Antibody mutations against a DUF2007 domain

The starting design is an antibody Fv with no reliably placed binding position on its target, a DUF2007 domain-containing protein from a Flavobacteriales bacterium. All structures here are modeled, so every binding effect is a prediction rather than a measurement.

Target: MGNWTLIFSAGSPHEAEMVRGRLEEHGINAVVMDQGSRLYPPLADVGVYVEPDHAVRAMHILRNSSEA

Starting design: VH: QVQLQESGPGLVKPSQTLSLTCSFSGFSIDPDKSAIGWIRQPSGKGLEWLAHIYYNDYKSYNPSLKSRLTISKDTSKNQVSLKITSVTAADTAVYFCARNKGGFPIIEDWGQGTLVTVSS VL: DIQMTQSTSSLSASVGDRVTITCRASQDVSSYLSWYQQKPGKAVKLLIYYASGLQSGVPSRFSGSGSGTDYTLTISSLQQEDFATYFCLQFSSSPLTFGQGTKLEIK

Predicted structure:
């Protein structure tokens, strides 16, 4: 996972895949990885990662979906 | 409407244990997968992170203070507590609790803070 | 521990000015950085997340930029209500650490 950026710590693998799917519906390539937010202790050891240039848009989509 | 409110003793004597409570509304820790953190600010100084507790009861402490800190949650009361043992004048500060919205590593919603003074 | 440095502790400006506040990390924080506004006796307010994301409800005159170790908060046209203290926070690694703050004062 070269320069990809953690944007969401999931409570389960299922939740992580749902988040990844939502991001991919918006054209954002996302990857689910075990172990490890280096930034934010993992809530369940599963993180959702995106390329850095998509990180703000990804977080915006996930954090503000009710505003759309 | 997300709101957080800190409460504490106001005044604590040196060597005693400082107990703080964060009461919040507009979300619940477990269903909303939130985290609650504690941050303090001595008068006229910068902010210092103390600890976080997550909905799954994972806890993270500032290593410089870890031996003196205990964080816990009471989900039925929508409360998070922080205890700091063996306090000194250096623990005099305004204490804030703050929320990370579920899954995100962003400290987002803050309380207004409560002043705690450690004095002989 | 990652140290966050805001080299300017106090800044004087007038309404309408463009203001820039900088924050430097002692090591790469990979844009895992937020900016906050603090006014006396009030709850701290999140302005910018992940170096450049604008928080919902924050006026568009606020913007963030930077990467690596160097980050900037910009207020494009200063308003009366913007006089406050501004802090950066890194969340790249534990412990979370804040800059010392930059107090923005009315000229």

HC and LC mark the antibody's heavy and light chains, each numbered sequentially. Each candidate is made from the current lead, initially the starting design, and compared with it. Mutations carry forward only when their candidate becomes the lead.

1. The first candidate combines HC G103S, I106L and E108L in CDR-H3 with LC S93T in CDR-L3, none at a position with trustworthy contacts. Predicted binding is weaker. The antibody still has no settled position, so contacts cannot explain why.

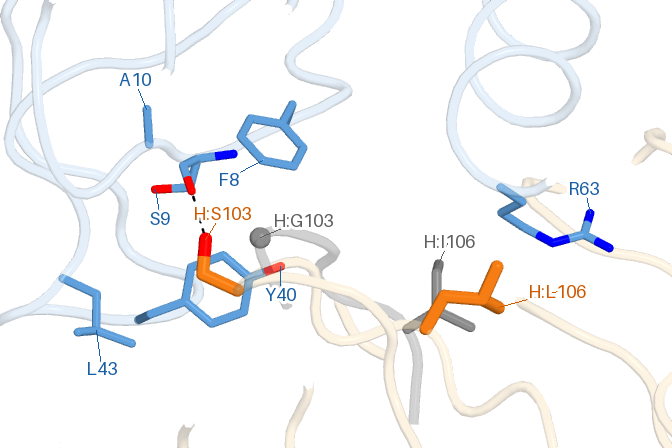
HC G103S and I106L near target F8, S9, Y40 and R63, with old side chains gray, new ones orange and target residues blue. Here and below, any dashes link polar atoms that lie close in one sampled model; the text goes by what most predictions agree on, which may be fewer bonds.

2. HC E108P replaces a CDR-H3 glutamate whose partners are unknown. The predicted effect is negative. Proline removes a charge and restricts the backbone, but with placement still uncertain, the cause is unclear.

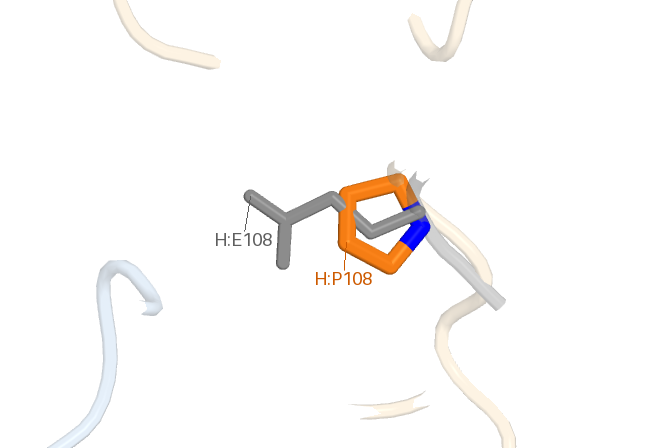
HC E108P, with the old binder laid onto the new pose and no target residue close enough to draw.

3. HC A35V enlarges a CDR-H1 residue, again with no dependable contacts. Predicted binding is essentially unchanged. The valine makes no lasting contact with the target, and the starting design remains the lead.

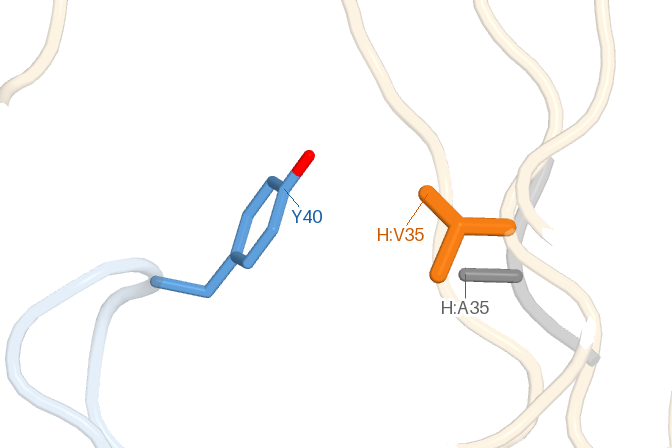
HC A35V beside target Y40.

4. LC Y32E exchanges a CDR-L1 tyrosine, its contacts undefined, for glutamate. Predicted binding is much stronger, and this candidate becomes the current lead. The antibody now has a defined position, with LC E32 resting against target T5, hydrogen bonding to the L6 backbone and forming a salt bridge with R38. A slimmer polar side chain probably suits this exposed strand backbone better than a bulky ring.

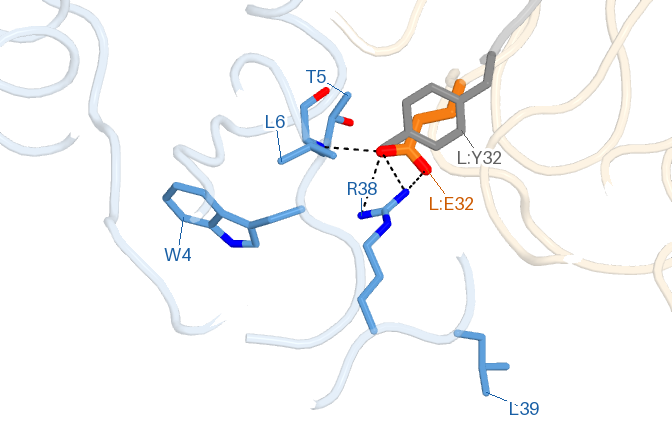
LC Y32E with target T5, L6 and R38.

5. LC E32Q removes the charge from the residue touching target T5, L6 and R38. The predicted effect is neutral, so glutamate stays. Glutamine keeps the T5 and L6 contacts but loses the salt bridge. LC S92 also loses its hydrogen bond to target R38, while HC Y55 gains one to the target G11 backbone. Shape and hydrogen bonding seem to matter more here than charge.

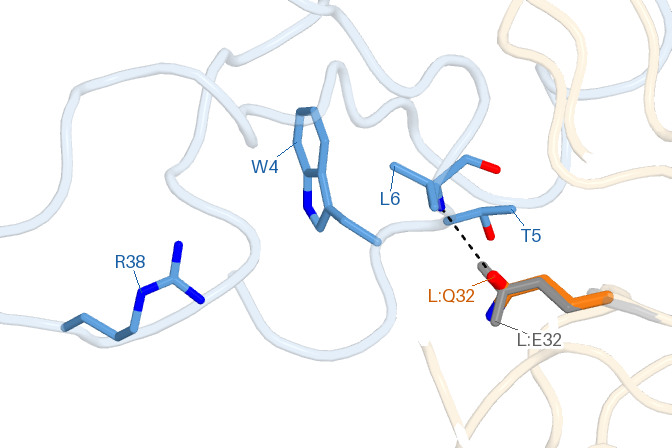
LC E32Q with target T5, L6 and R38.

6. LC G53L adds a side chain where CDR-L2 just grazes target V56. The predicted effect is strongly negative, and the antibody loses its defined position. There may be no room for leucine against this helix, or the loop may need glycine's flexibility.

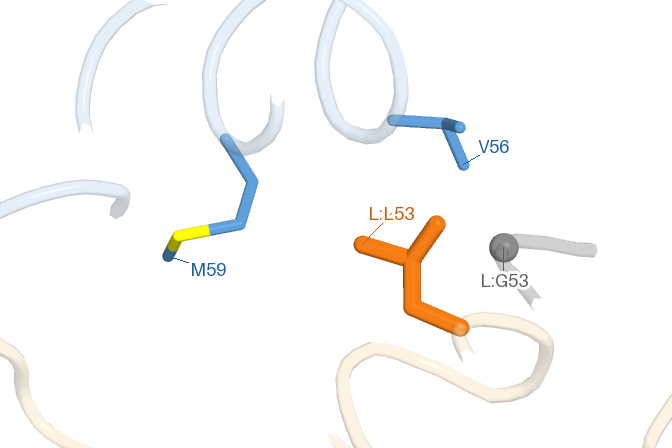
LC G53L near target V56 and M59.

7. This candidate combines HC Y54F, Y55F and G103N with LC S30N. In CDR-H2, Y54 lies against target L43, and Y55 brushes G11 and L43. The backbones of HC G103 and LC S30 hydrogen bond to target S9 and T5, respectively. Predicted binding weakens. HC F54 spreads across target Y40 to L43, HC F55 meets L43, and HC N103 keeps the S9 bond while adding contacts with F8, S9 and L43. LC N30 touches target N3 but loses the T5 bond. The added contacts bring no net gain, and no single mutation can be blamed.

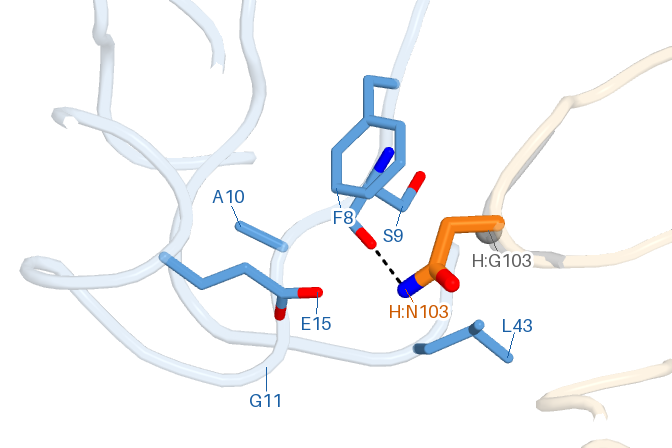
HC G103N with target F8, S9 and L43.

8. HC F104Y adds a hydroxyl to the CDR-H3 ring nestled against target F8, M59 and L62. Predicted binding is weaker. Tyrosine touches the same residues, so the likely cost is placing a polar group in a hydrophobic patch.

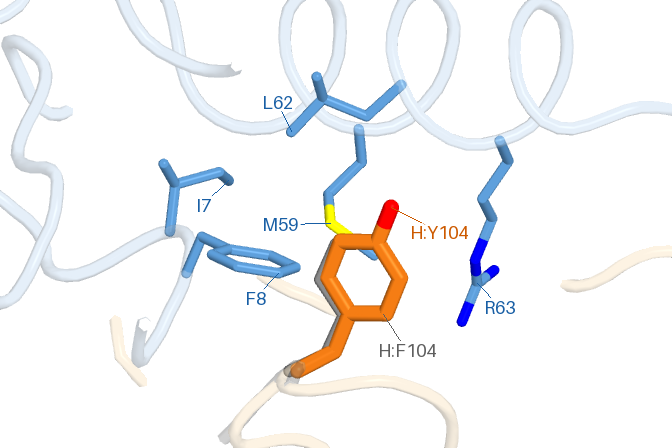
HC F104Y with target F8, M59 and L62.

9. LC S31D changes a CDR-L1 serine that skims target P52. The predicted effect is negative. Aspartate sits more firmly against P52, and HC P105 and LC L96 gain contacts with target Y40 and L39, but LC S92 loses its bond to R38. That loss was tolerated in candidate 5, so repulsion from nearby target D53 may be the better explanation.

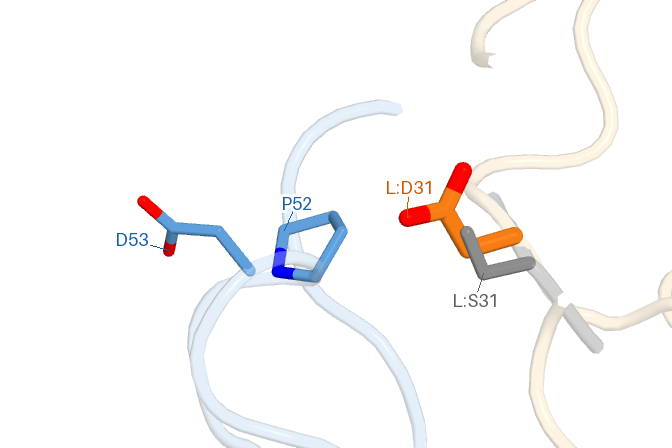
LC S31D beside target P52 and D53.

10. HC Y54R, K59F and I106V come together with LC V29I. HC Y54 touches target L43 and HC I106 touches M59, while the other two make no consistent contact. Predicted binding is stronger, and all four enter the current lead. HC R54 hydrogen bonds to the backbones of target S9 and L43 and lies against P42. HC V106 keeps M59, while HC F59 and LC I29 still lack steady partners. Elsewhere, HC Y58 meets target D45 and LC Y50 meets L6. Arginine's reach toward backbone carbonyls is a plausible contributor, though its effect is not isolated.

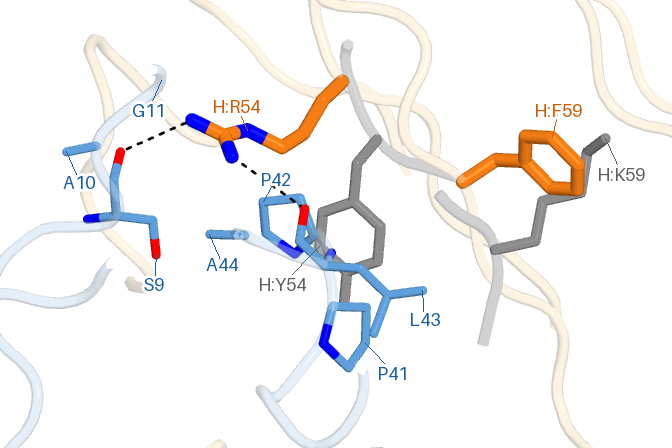
HC Y54R and K59F with target S9, P42 and L43.

11. LC S94G removes a CDR-L3 side chain in light contact with target Y40 and P41. The predicted effect is positive, making this the current lead. Glycine only brushes target L39 and Y40, but HC W49, S60 and P63 all gain contact with L39, while the D45 and L6 contacts just acquired lapse. Clearing space probably lets this target loop settle against the heavy chain.

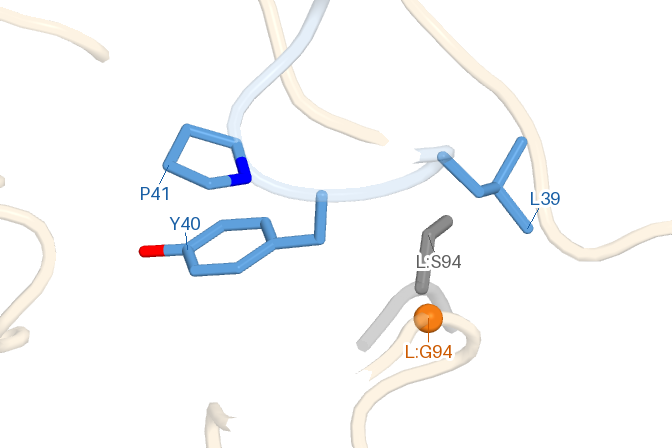
LC S94G with target L39, Y40 and P41.

12. LC E32P replaces the glutamate, which now touches target T5 and bonds to the L6 backbone, without its salt bridge. Predicted binding is far weaker. Proline hardly reaches either residue, and heavy-chain contacts rearrange, with HC W49 leaving target L39 and HC H52 shifting from Y40 and P42 to L43. Proline lacks the polar reach shared by glutamate and glutamine, and may also distort CDR-L1.

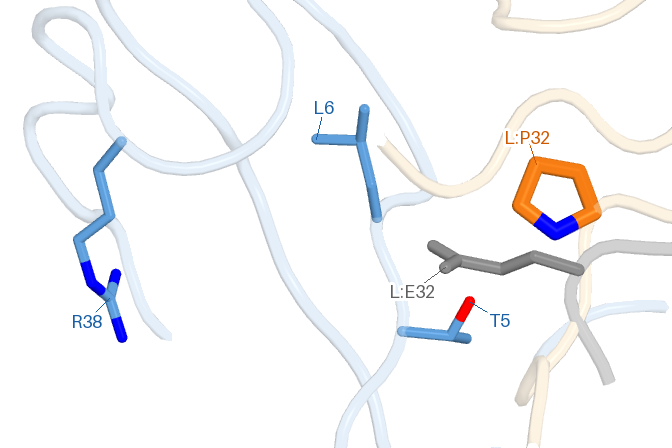
LC E32P with target T5, L6 and R38.

13. LC G94W puts tryptophan where glycine skims target L39 and Y40. The predicted effect is negative. Tryptophan lies against target R38 and P41 and makes a backbone hydrogen bond with R38, while HC R54 gains a salt bridge to D45. However, HC W49 loses target L39, and HC H52 and R54 lose P42. Bulk here seems to dislodge the loop, consistent with glycine's advantage over serine.

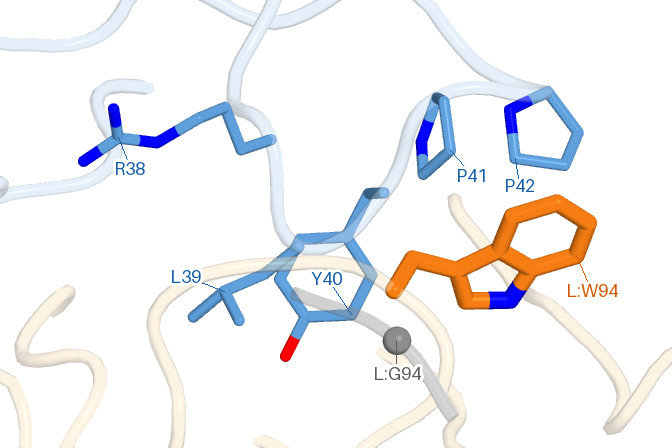
LC G94W with target R38, L39 and P41.

14. This candidate joins HC G102R, F104P and P105I with the framework mutation LC Y49R. HC G102 grazes target F8, and HC F104 covers F8, M59, L62 and R63. HC P105 touches target L6 and bonds through its backbone to Y40, while LC Y49 lies along V56, M59 and R63. Predicted binding is much weaker, and no reliable placement remains. Stripping aromatic rings from the hydrophobic patch while reshaping CDR-H3 is the likely cause, though the mutations' shares cannot be separated.

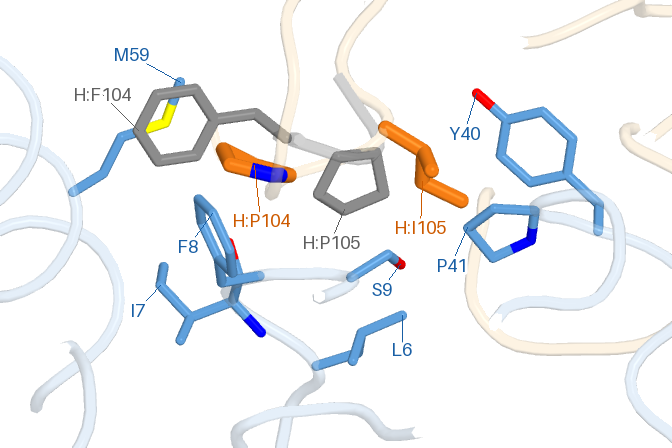
HC P105I and F104P, laid onto the earlier design's pose, with target L6, F8, Y40 and M59.

15. HC S60R lengthens a CDR-H2 serine that hydrogen bonds to the target L39 backbone and touches L39 and P42. Predicted binding comes out weaker. Arginine contacts target Y40 and L43 instead, the serine's bond disappears, and HC W49 slips from L39 to Y40. This snug site apparently suits a short polar side chain.

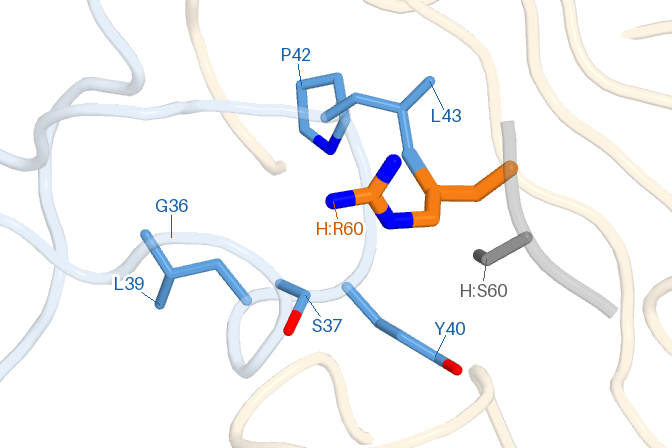
HC S60R with target L39, Y40, P42 and L43.

16. LC S92Q alters a CDR-L3 residue whose backbone hydrogen bonds to target R38. The predicted effect is negligible, and serine stays. The bond persists, presumably because it needs no particular side chain. LC E32 loses its bond to target L6, suggesting that this bond alone does not explain glutamate's value.

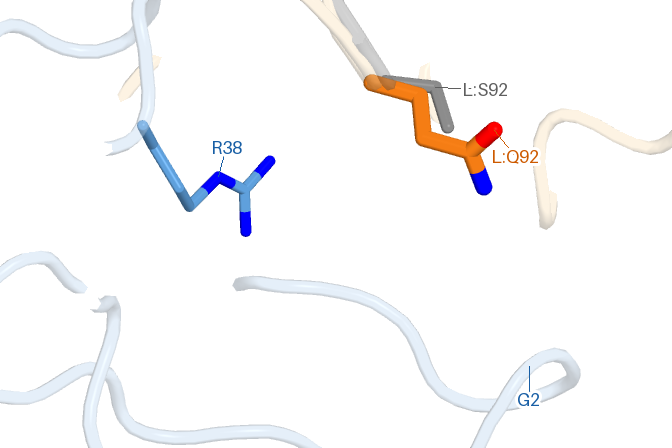
LC S92Q with target G2 and R38.

The best design is candidate 11, carrying HC Y54R, K59F and I106V and LC V29I, Y32E and S94G. Its predicted binding is far stronger than the starting design's, and its interface is confidently modeled.

Final design: VH: QVQLQESGPGLVKPSQTLSLTCSFSGFSIDPDKSAIGWIRQPSGKGLEWLAHIRYNDYFSYNPSLKSRLTISKDTSKNQVSLKITSVTAADTAVYFCARNKGGFPVIEDWGQGTLVTVSS VL: DIQMTQSTSSLSASVGDRVTITCRASQDISSELSWYQQKPGKAVKLLIYYASGLQSGVPSRFSGSGSGTDYTLTISSLQQEDFATYFCLQFSSGPLTFGQGTKLEIK

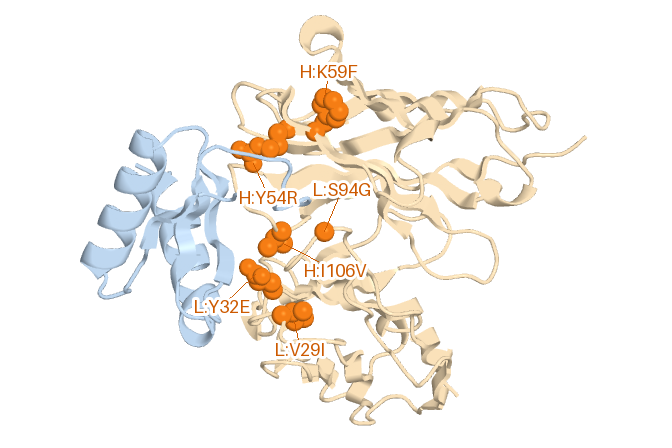
The whole final complex, with the target pale blue, the binder pale orange and side chains that differ from the start as orange spheres.

The predictions favor hydrophobic cover for target F8, V56, M59 and L62, supplied by phenylalanine at HC 104, tyrosines at LC 49 and 50, and valine at HC 106. Along the target's T5 to S9 strand, they favor glutamate or glutamine at LC 32, with hydrogen bonds from LC S30, LC Y50, HC G103 and HC R54. Salt bridges from HC K33 to target E15 and HC E108 to target R63 complement these contacts, though their individual value is untested.

For the target's L39 to L43 loop, the predictions favor room to settle against HC W49, H52 and P63, with glycine at LC 94 and serine at HC 60. They disfavor bulk at LC 53, LC 94 or HC 60, a hydroxyl on the HC 104 ring, aspartate at LC 31 and proline at LC 32. New contacts tend not to pay when they displace this loop.